# Mutating a helical minibinder against a Brevibacillus SCP2 domain

A lone methionine lay among isoleucines on the mostly helical surface to be bound. The target was an SCP2 sterol-binding domain-containing protein from Brevibacillus, and the binder was a 76-residue minibinder with two helices.

Target sequence: MSEVEIALSKFIANTNSKPCEIAGFNAVYHITLQGKEVGEYEVIFANDRASYQRGFTLDAGCIVELSEADLLKWLNGQLNPAASIITGKLKIQGDMLFSIKLQTLLHTFQI

Starting binder: SPSRRERLIIALRFVFLQHLDMFYERRRRRRAALRRAGAFGEAAERFAYEEDKKDERRMIRELFRDIRNILRAFAA

Predicted complex (target, then binder):
């Protein structure tokens, strides 16, 4: 299990430990890791649960592209998304509100 | 690939929407907590209003701080 997969699994477990924070939230995210041939992850919020899987199987409302190191920083609450967008390190496509909700969830579960 | 100027616009929009979302999320959570506690009536409404005003002032202050930081990073 890669370092990214460990961090994603921890985030998913933390999120599912407080399902009230995602109640009624339905979203699909595609995450592409820059410079990785096998760096495609799908994060799914549905049925008051969060999960992730390798590869893309559903239509996503938000597509995120960043380096593996920056994804680890983001999942650990150490990334500034606005600064990363400014410098070109973080690319977000699709509904901006989905990326905002992801940041809110990450901020909530870093405590 | 977005230009540096386009990235600035995207970043400013991100920060603005993030602060709005956080404010309304706090407001929503406060109302839910008061309902769970059985707190109703004029006193509860006044308490919620005063706390919302504190949150609004905090949001405005933090938004300006974050905009300033974005502009500094853009100028550097």
């Amino acid at each position: 299990m890669s370092e990214v997969e460990i961090a994603l699994s921890k985030f998913i477990a933390n999120t599912n430990s407080k399902p009230c924070e995602i109640a009624g939230f339905n979203a699909v995210y595609h995450i592409t890791l820059q410079g990785k041939e096998v760096g495609e992850y799908e994060v799914i919020f549905a049925n008051d649960r969060a999960s992730y899987q390798r590869g893309f199987t559903l239509d996503a409302g938000c597509i995120v592209e960043l380096s593996e190191a920056d994804l680890l920083k983001w999942l650990n609450g150490q990334l500034n998304p606005a600064a990363s967008i400014i410098t070109g390190k973080l690319k977000i496509q699709g509904d901006m509100l989905f990326s905002i909700k992801l940041q809110t969830l990450l901020h909530t579960f870093q405590i | 690939s977005p230009s540096r100027r386009e990235r600035l616009i995207i970043a400013l929009r991100f920060v603005f929407l993030q602060h709005l979302d956080m404010f309304y999320e706090r407001r929503r959570r406060r109302r839910a907590a008061l309902r769970r506690a059985g707190a109703f009536g004029e006193a509860a409404e006044r308490f919620a209003y005063e706390e919302d005003k504190k949150d609004e002032r905090r949001m405005i202050r933090e938004l300006f701080r974050d905009i300033r930081n974005i502009l500094r990073a853009f100028a550097a």

All structures and binding outcomes here were computed, not measured. Each mutant was made from, and compared with, the best design so far, called the current lead. Mutations were always in the binder. Residues numbered 80 or higher belong to the target, and lower numbers belong to the binder unless stated otherwise.

## Serine in place of Arg7, asparagine in place of Leu8, valine in place of Phe14

On the binder's first helix, Arg7 hydrogen-bonded to the backbone of Ile85 and Ile86, Leu8 rested on Ile86, and Phe14 touched Pro81, Ile85, Met96, Ser99, Ile100 and Gln103. Per the model, binding moved downward. The mutant could not be placed reliably on the target. Lost nonpolar surface was a plausible cause, although no single mutation could be blamed.

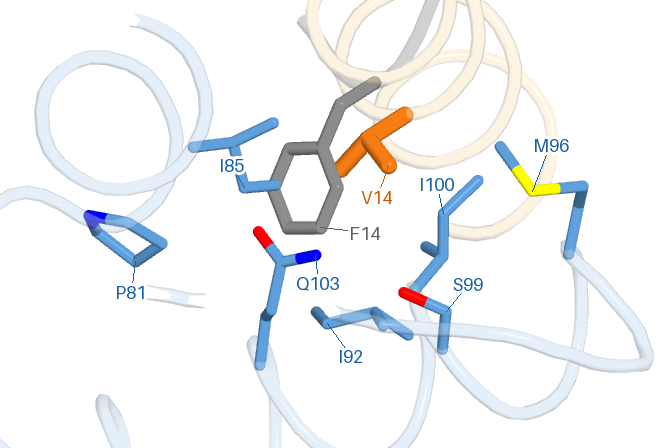
Valine in place of Phe14 near Ile85, Met96 and Ile100, with the old side chain gray, the new one orange and target residues blue. In every panel, a dashed line is a polar contact in that particular model; some don't hold up in repeat predictions, and the text doesn't count them.

## Tryptophan in place of Arg7, proline in place of Arg29

Arg7 held the target's backbone, while Arg29, farther along the first helix, formed a salt bridge with the target's Glu21. The predicted outcome was a loss, and the binding mode was uncertain. Tryptophan may have been too bulky, or proline, which lacks a backbone amide hydrogen, may have disrupted the helix.

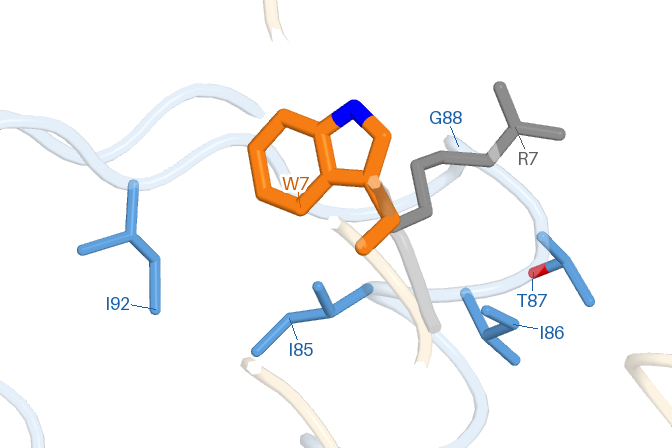
Tryptophan in place of Arg7 beside Ile85, Ile86 and Gly88.

## Lysine in place of Arg7, aspartate in place of Gln18

Besides its hydrogen bonds, Arg7 lay against Ile85, Ile86 and Gly88; Gln18 only grazed Ile100 and Gln103. The computed affinity stayed about where it was. Lys7 touched Ile86 without bonding to the backbone, and Asp18 remained peripheral. The arginine's hydrogen bonds therefore seemed dispensable.

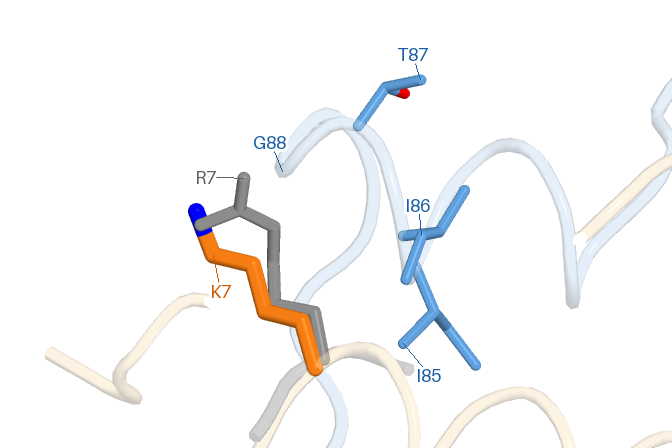
Lysine in place of Arg7 beside Ile85, Ile86 and Gly88.

## Arginine in place of Ala11

The methyl group of Ala11, on the first helix, sat against Ala82 and Ile85. Compared with the current lead, the mutation produced looser predicted binding. No dependable arrangement emerged, probably because a long, charged side chain did not fit this close, nonpolar contact.

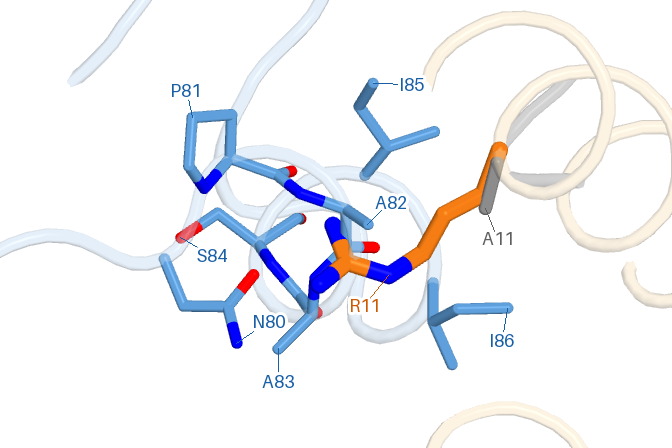
Arginine in place of Ala11 near Ala82, Ile85 and Ile86, with the mutant laid onto the earlier design's pose.

## Glutamate in place of Phe14

The ring of Phe14 spanned nonpolar residues, including Met96 and Ile100, and polar Ser99 and Gln103. The modelled result was approximate parity with the current lead. Glu14 still touched Met96 and Ile100 and now hydrogen-bonded to Ser99 and Gln103, while Ala11 lost contact with Ile85. The new bonds may have offset the lost packing. The lead kept its phenylalanine.

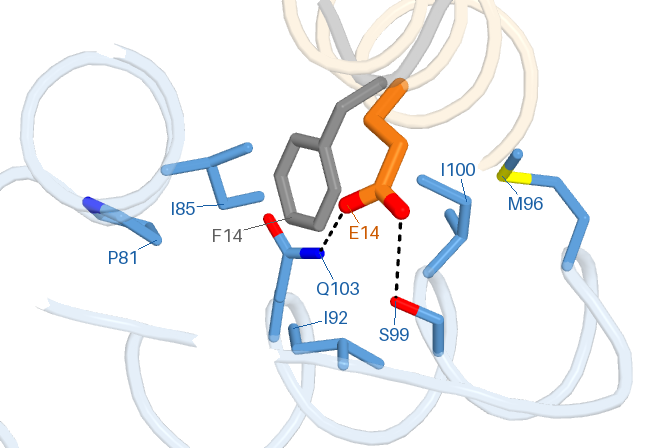
Glutamate in place of Phe14 among Met96, Ser99, Ile100 and Gln103.

## Leucine in place of Ala11

Ala11 made its short contact with Ala82 and Ile85. With leucine there, the complex was expected to be less stable. Its geometry was again unresolved. Since a nonpolar replacement had fared poorly alongside a charged one, size was the likelier constraint.

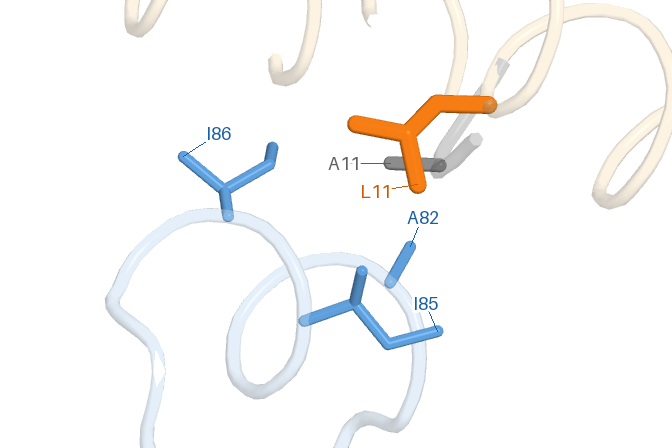
Leucine in place of Ala11 near Ala82, Ile85 and Ile86.

## Phenylalanine in place of Ile10, phenylalanine in place of Glu25

Both positions lay on the first helix. Ile10 touched Ile85, and Glu25 sat near the like charge of the target's Glu21. Per the model, binding moved sharply upward, and this mutant became the current lead.

Phe10 reached Ile85, Ile92 and Met96. Phe25 lay against the target's Glu21, Thr104, Leu105 and Thr108. Arg13 also met Met96, and Gln18 engaged Gln103 and hydrogen-bonded to Thr104, although Ala11 left Ile85. Wider nonpolar coverage and relief of repulsion probably helped, but the credit could not be divided between the mutations.

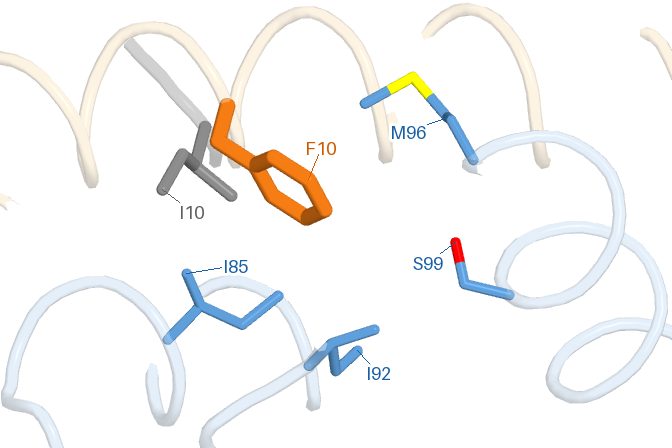
Phenylalanine in place of Ile10 beside Ile85, Ile92 and Met96.

## Serine in place of Asp21

In the new lead, the binder's Asp21 touched Ile100, formed a salt bridge with Lys101 and hydrogen-bonded to Thr104. The predicted outcome was a large loss, with no trustworthy placement on the target. Short, uncharged serine could not replace a salt bridge, suggesting that this carboxylate anchored the first helix.

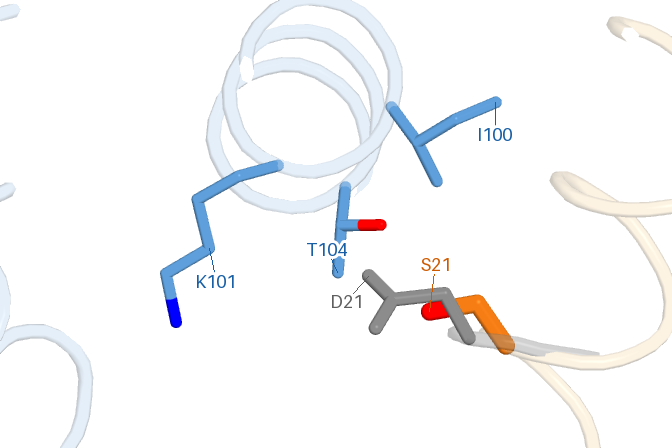
Serine in place of Asp21 near Ile100, Lys101 and Thr104.

## Isoleucine in place of Arg36, methionine in place of Ile70

Arg36, on the first helix, brushed the target's Cys20; Ile70, on the second, rested on Ala82 and Ile86. The computed affinity fell steeply. Ile36 made no consistent contact, and Met70 retained only Ile86. Leu17 gained contact with Met96, but the Asp21–Lys101 salt bridge and the Gln18–Thr104 hydrogen bond disappeared. These distant changes suggested that one or both mutations had shifted the binder.

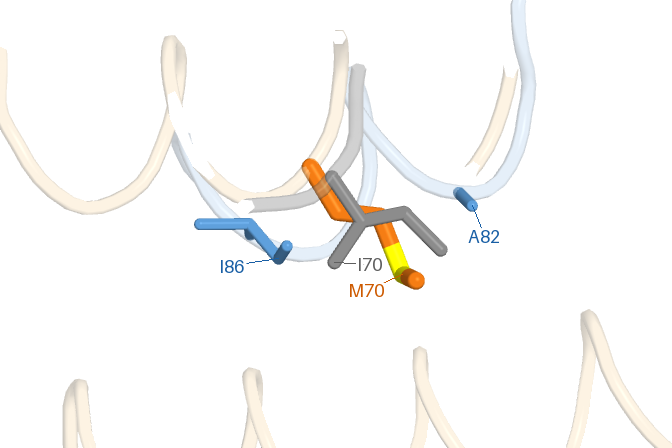
Methionine in place of Ile70 beside Ala82 and Ile86.

## Leucine in place of Phe14, histidine in place of Arg29

Phe14 now touched Pro81, Ser99, Ile100 and Gln103, and Arg29 paired with the target's Glu21. The mutations produced much looser predicted binding. Leu14 touched Met96, Ser99 and Ile100 but missed Pro81 and Gln103, while His29 hydrogen-bonded to the target's Glu21. Asp21 again lost Lys101, and Gln18 lost Ile100 and Thr104. Disturbance of this polar cluster may have mattered, whichever mutation caused it.

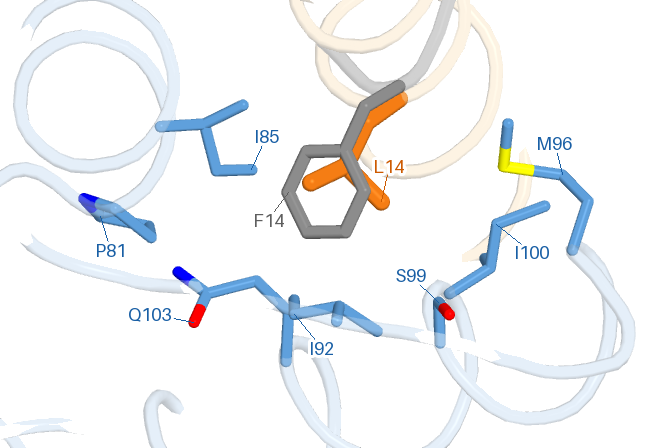
Leucine in place of Phe14 among Pro81, Met96, Ser99, Ile100 and Gln103.

## Glycine in place of Arg29

Arg29 formed its salt bridge with the target's Glu21 but also lay near the target's positively charged Lys18. The modelled result was a gain, and this mutant became the current lead. Gly29 scarcely reached the glutamate. Repulsion from the lysine may have outweighed the salt bridge, although the contacts did not settle this. The earlier losses with proline and histidine were thus unlikely to reflect the missing salt bridge alone.

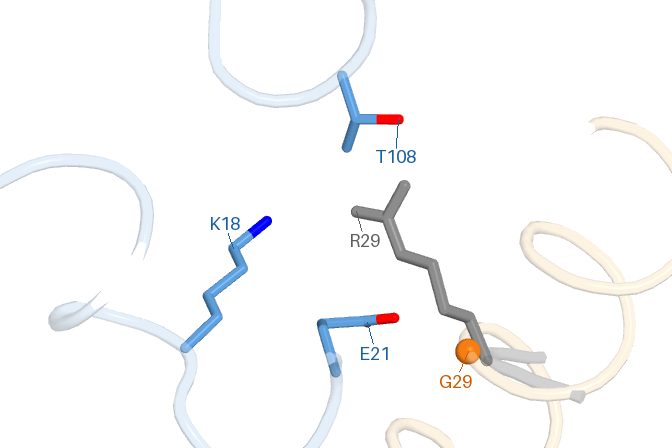
Glycine in place of Arg29 near the target's Lys18, Glu21 and Thr108.

## Phenylalanine in place of Arg7, tyrosine in place of Phe25, asparagine in place of Arg26

Arg7 bonded to the backbone of Ile85 and Ile86, Phe25 covered the patch around Leu105, and Arg26 skimmed His107. With these mutations, the complex was expected to be far less stable, and its structure was uncertain. A ring at position 7 had now accompanied two losses, but the tyrosine's hydroxyl or the asparagine could also have been responsible.

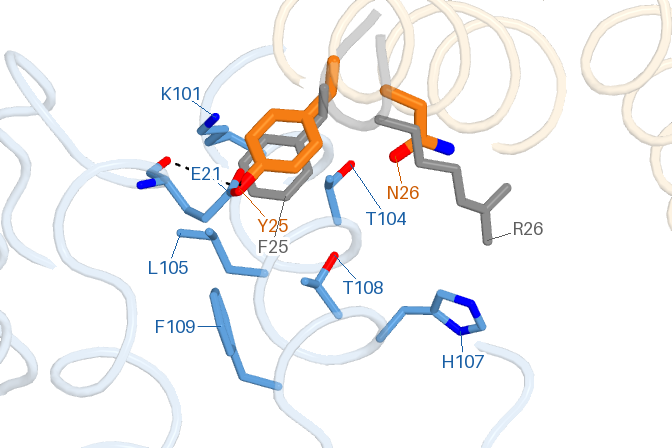
Tyrosine in place of Phe25 and asparagine in place of Arg26, near the target's Glu21, Thr104, Leu105, His107 and Thr108.

## Valine in place of Leu8, isoleucine in place of Phe10

Leu8 rested on Ile86, and Phe10 bridged Ile85 and Met96. Per the model, binding moved far downward. Val8 kept Ile86, but Ile10 reached only Ile85. Phe74, on the second helix, lost Ile86, and Gln18 lost its bond to Thr104. The shorter side chains probably left this nonpolar surface less well covered.

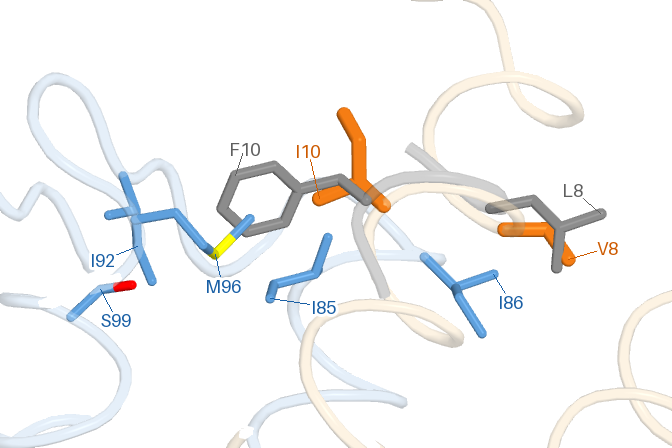
Valine in place of Leu8 and isoleucine in place of Phe10, near Ile85, Ile86 and Met96.

## Lysine in place of Arg7, leucine in place of Met22, valine in place of Ile70

Arg7 held the backbone of Ile85 and Ile86, Met22 on the first helix touched Thr104 and His107, and Ile70 touched Ala82 and Ile86. The predicted outcome was an improvement, and the current lead took on all three mutations. Lys7 only skirted the target, Leu22 kept His107, and Val70 kept both its partners. Gln18 lost its bond to Thr104, so that bond appeared inessential. The contacts did not explain the gain.

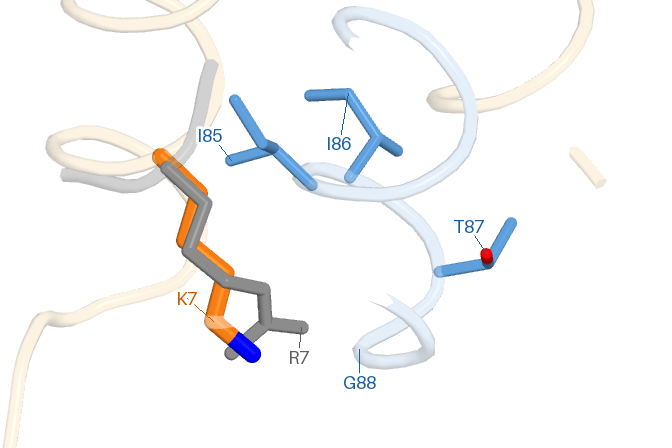
Lysine in place of Arg7 near Ile85, Ile86 and Gly88.

## Methionine in place of Leu8, isoleucine in place of Phe10, asparagine in place of Arg28

Leu8 touched Ile86, Phe10 touched Ile85 and Met96, and Arg28 on the first helix lay near the like charge of Lys101. The computed affinity fell. Met8 and Asn28 made no lasting contact, and Ile10 only grazed its partners. On the second helix, Val70 lost Ala82, and Ala73 and Phe74 lost Ile86. Any relief of repulsion was apparently outweighed by poorer packing.

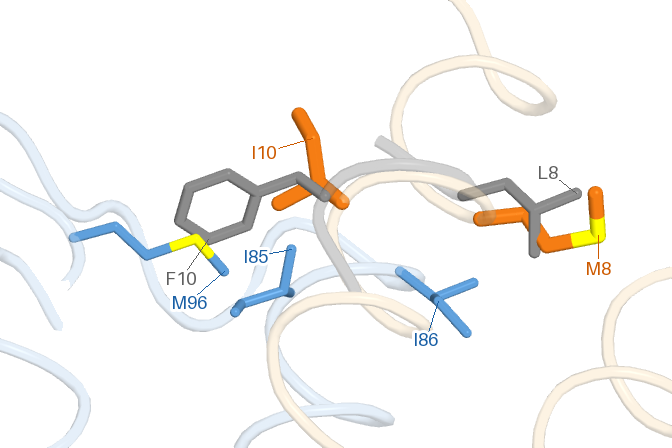
Methionine in place of Leu8 and isoleucine in place of Phe10, near Ile85, Ile86 and Met96.

## Tyrosine in place of Phe74

Phe74, near the end of the second helix, lay against Ile86. The mutation produced roughly equivalent predicted binding. Tyr74 made the same contact, so the hydroxyl seemed to add little, and the lead was unchanged.

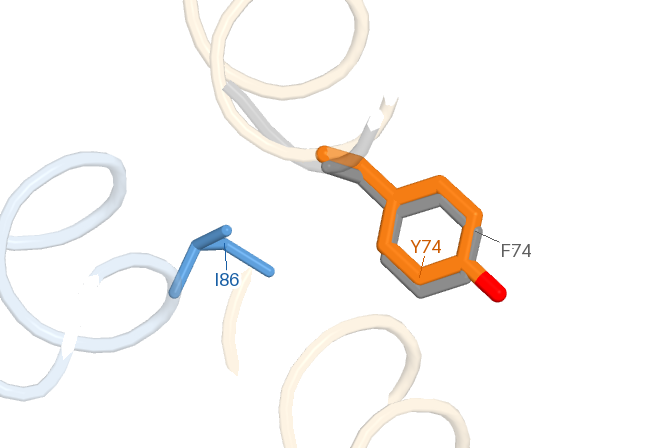
Tyrosine in place of Phe74 beside Ile86.

## What the predictions favored

The best design carried Lys7, Phe10, Leu22, Phe25, Gly29 and Val70. Its interface was modelled with confidence, and it was predicted to bind far better than the starting binder.

Final binder: SPSRREKLIFALRFVFLQHLDLFYFRRRGRRAALRRAGAFGEAAERFAYEEDKKDERRMIRELFRDIRNVLRAFAA

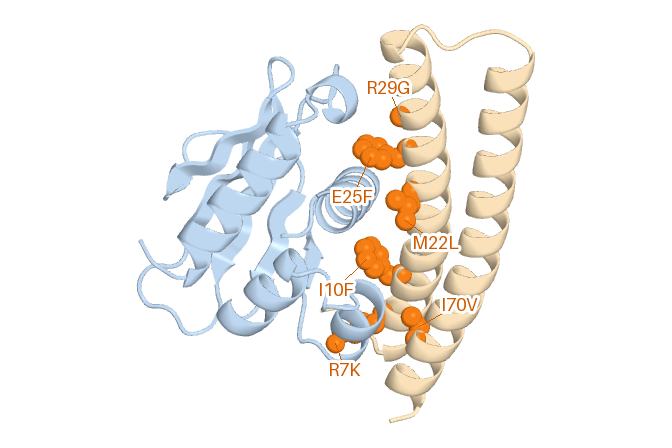
The final complex, with the target pale blue, the binder pale orange and side chains that differ from the start as orange spheres.

The predictions favored broad nonpolar contacts on either side of a charged anchor. Phenylalanine at position 10 covered Ile85 and Met96, and phenylalanine at 25 covered Thr104, Leu105 and Thr108, though their benefit was seen only together. Between them, Asp21 paired with Lys101 and Thr104. Position 14 suited phenylalanine and, in the starting design, tolerated glutamate that could bond to Ser99 and Gln103.

Around Ala82 and Ile86, the models favored a small residue at 11, leucine at 8, a branched nonpolar residue at 70 and either ring tested at 74. Lysine sufficed at 7, and glycine outperformed arginine at 29.

The clearest changes to avoid were enlarging Ala11 and removing the carboxylate of Asp21. Rings at 7, proline at 29, isoleucine in place of Phe10 and smaller nonpolar residues at 14 also accompanied predicted losses, but always alongside other mutations.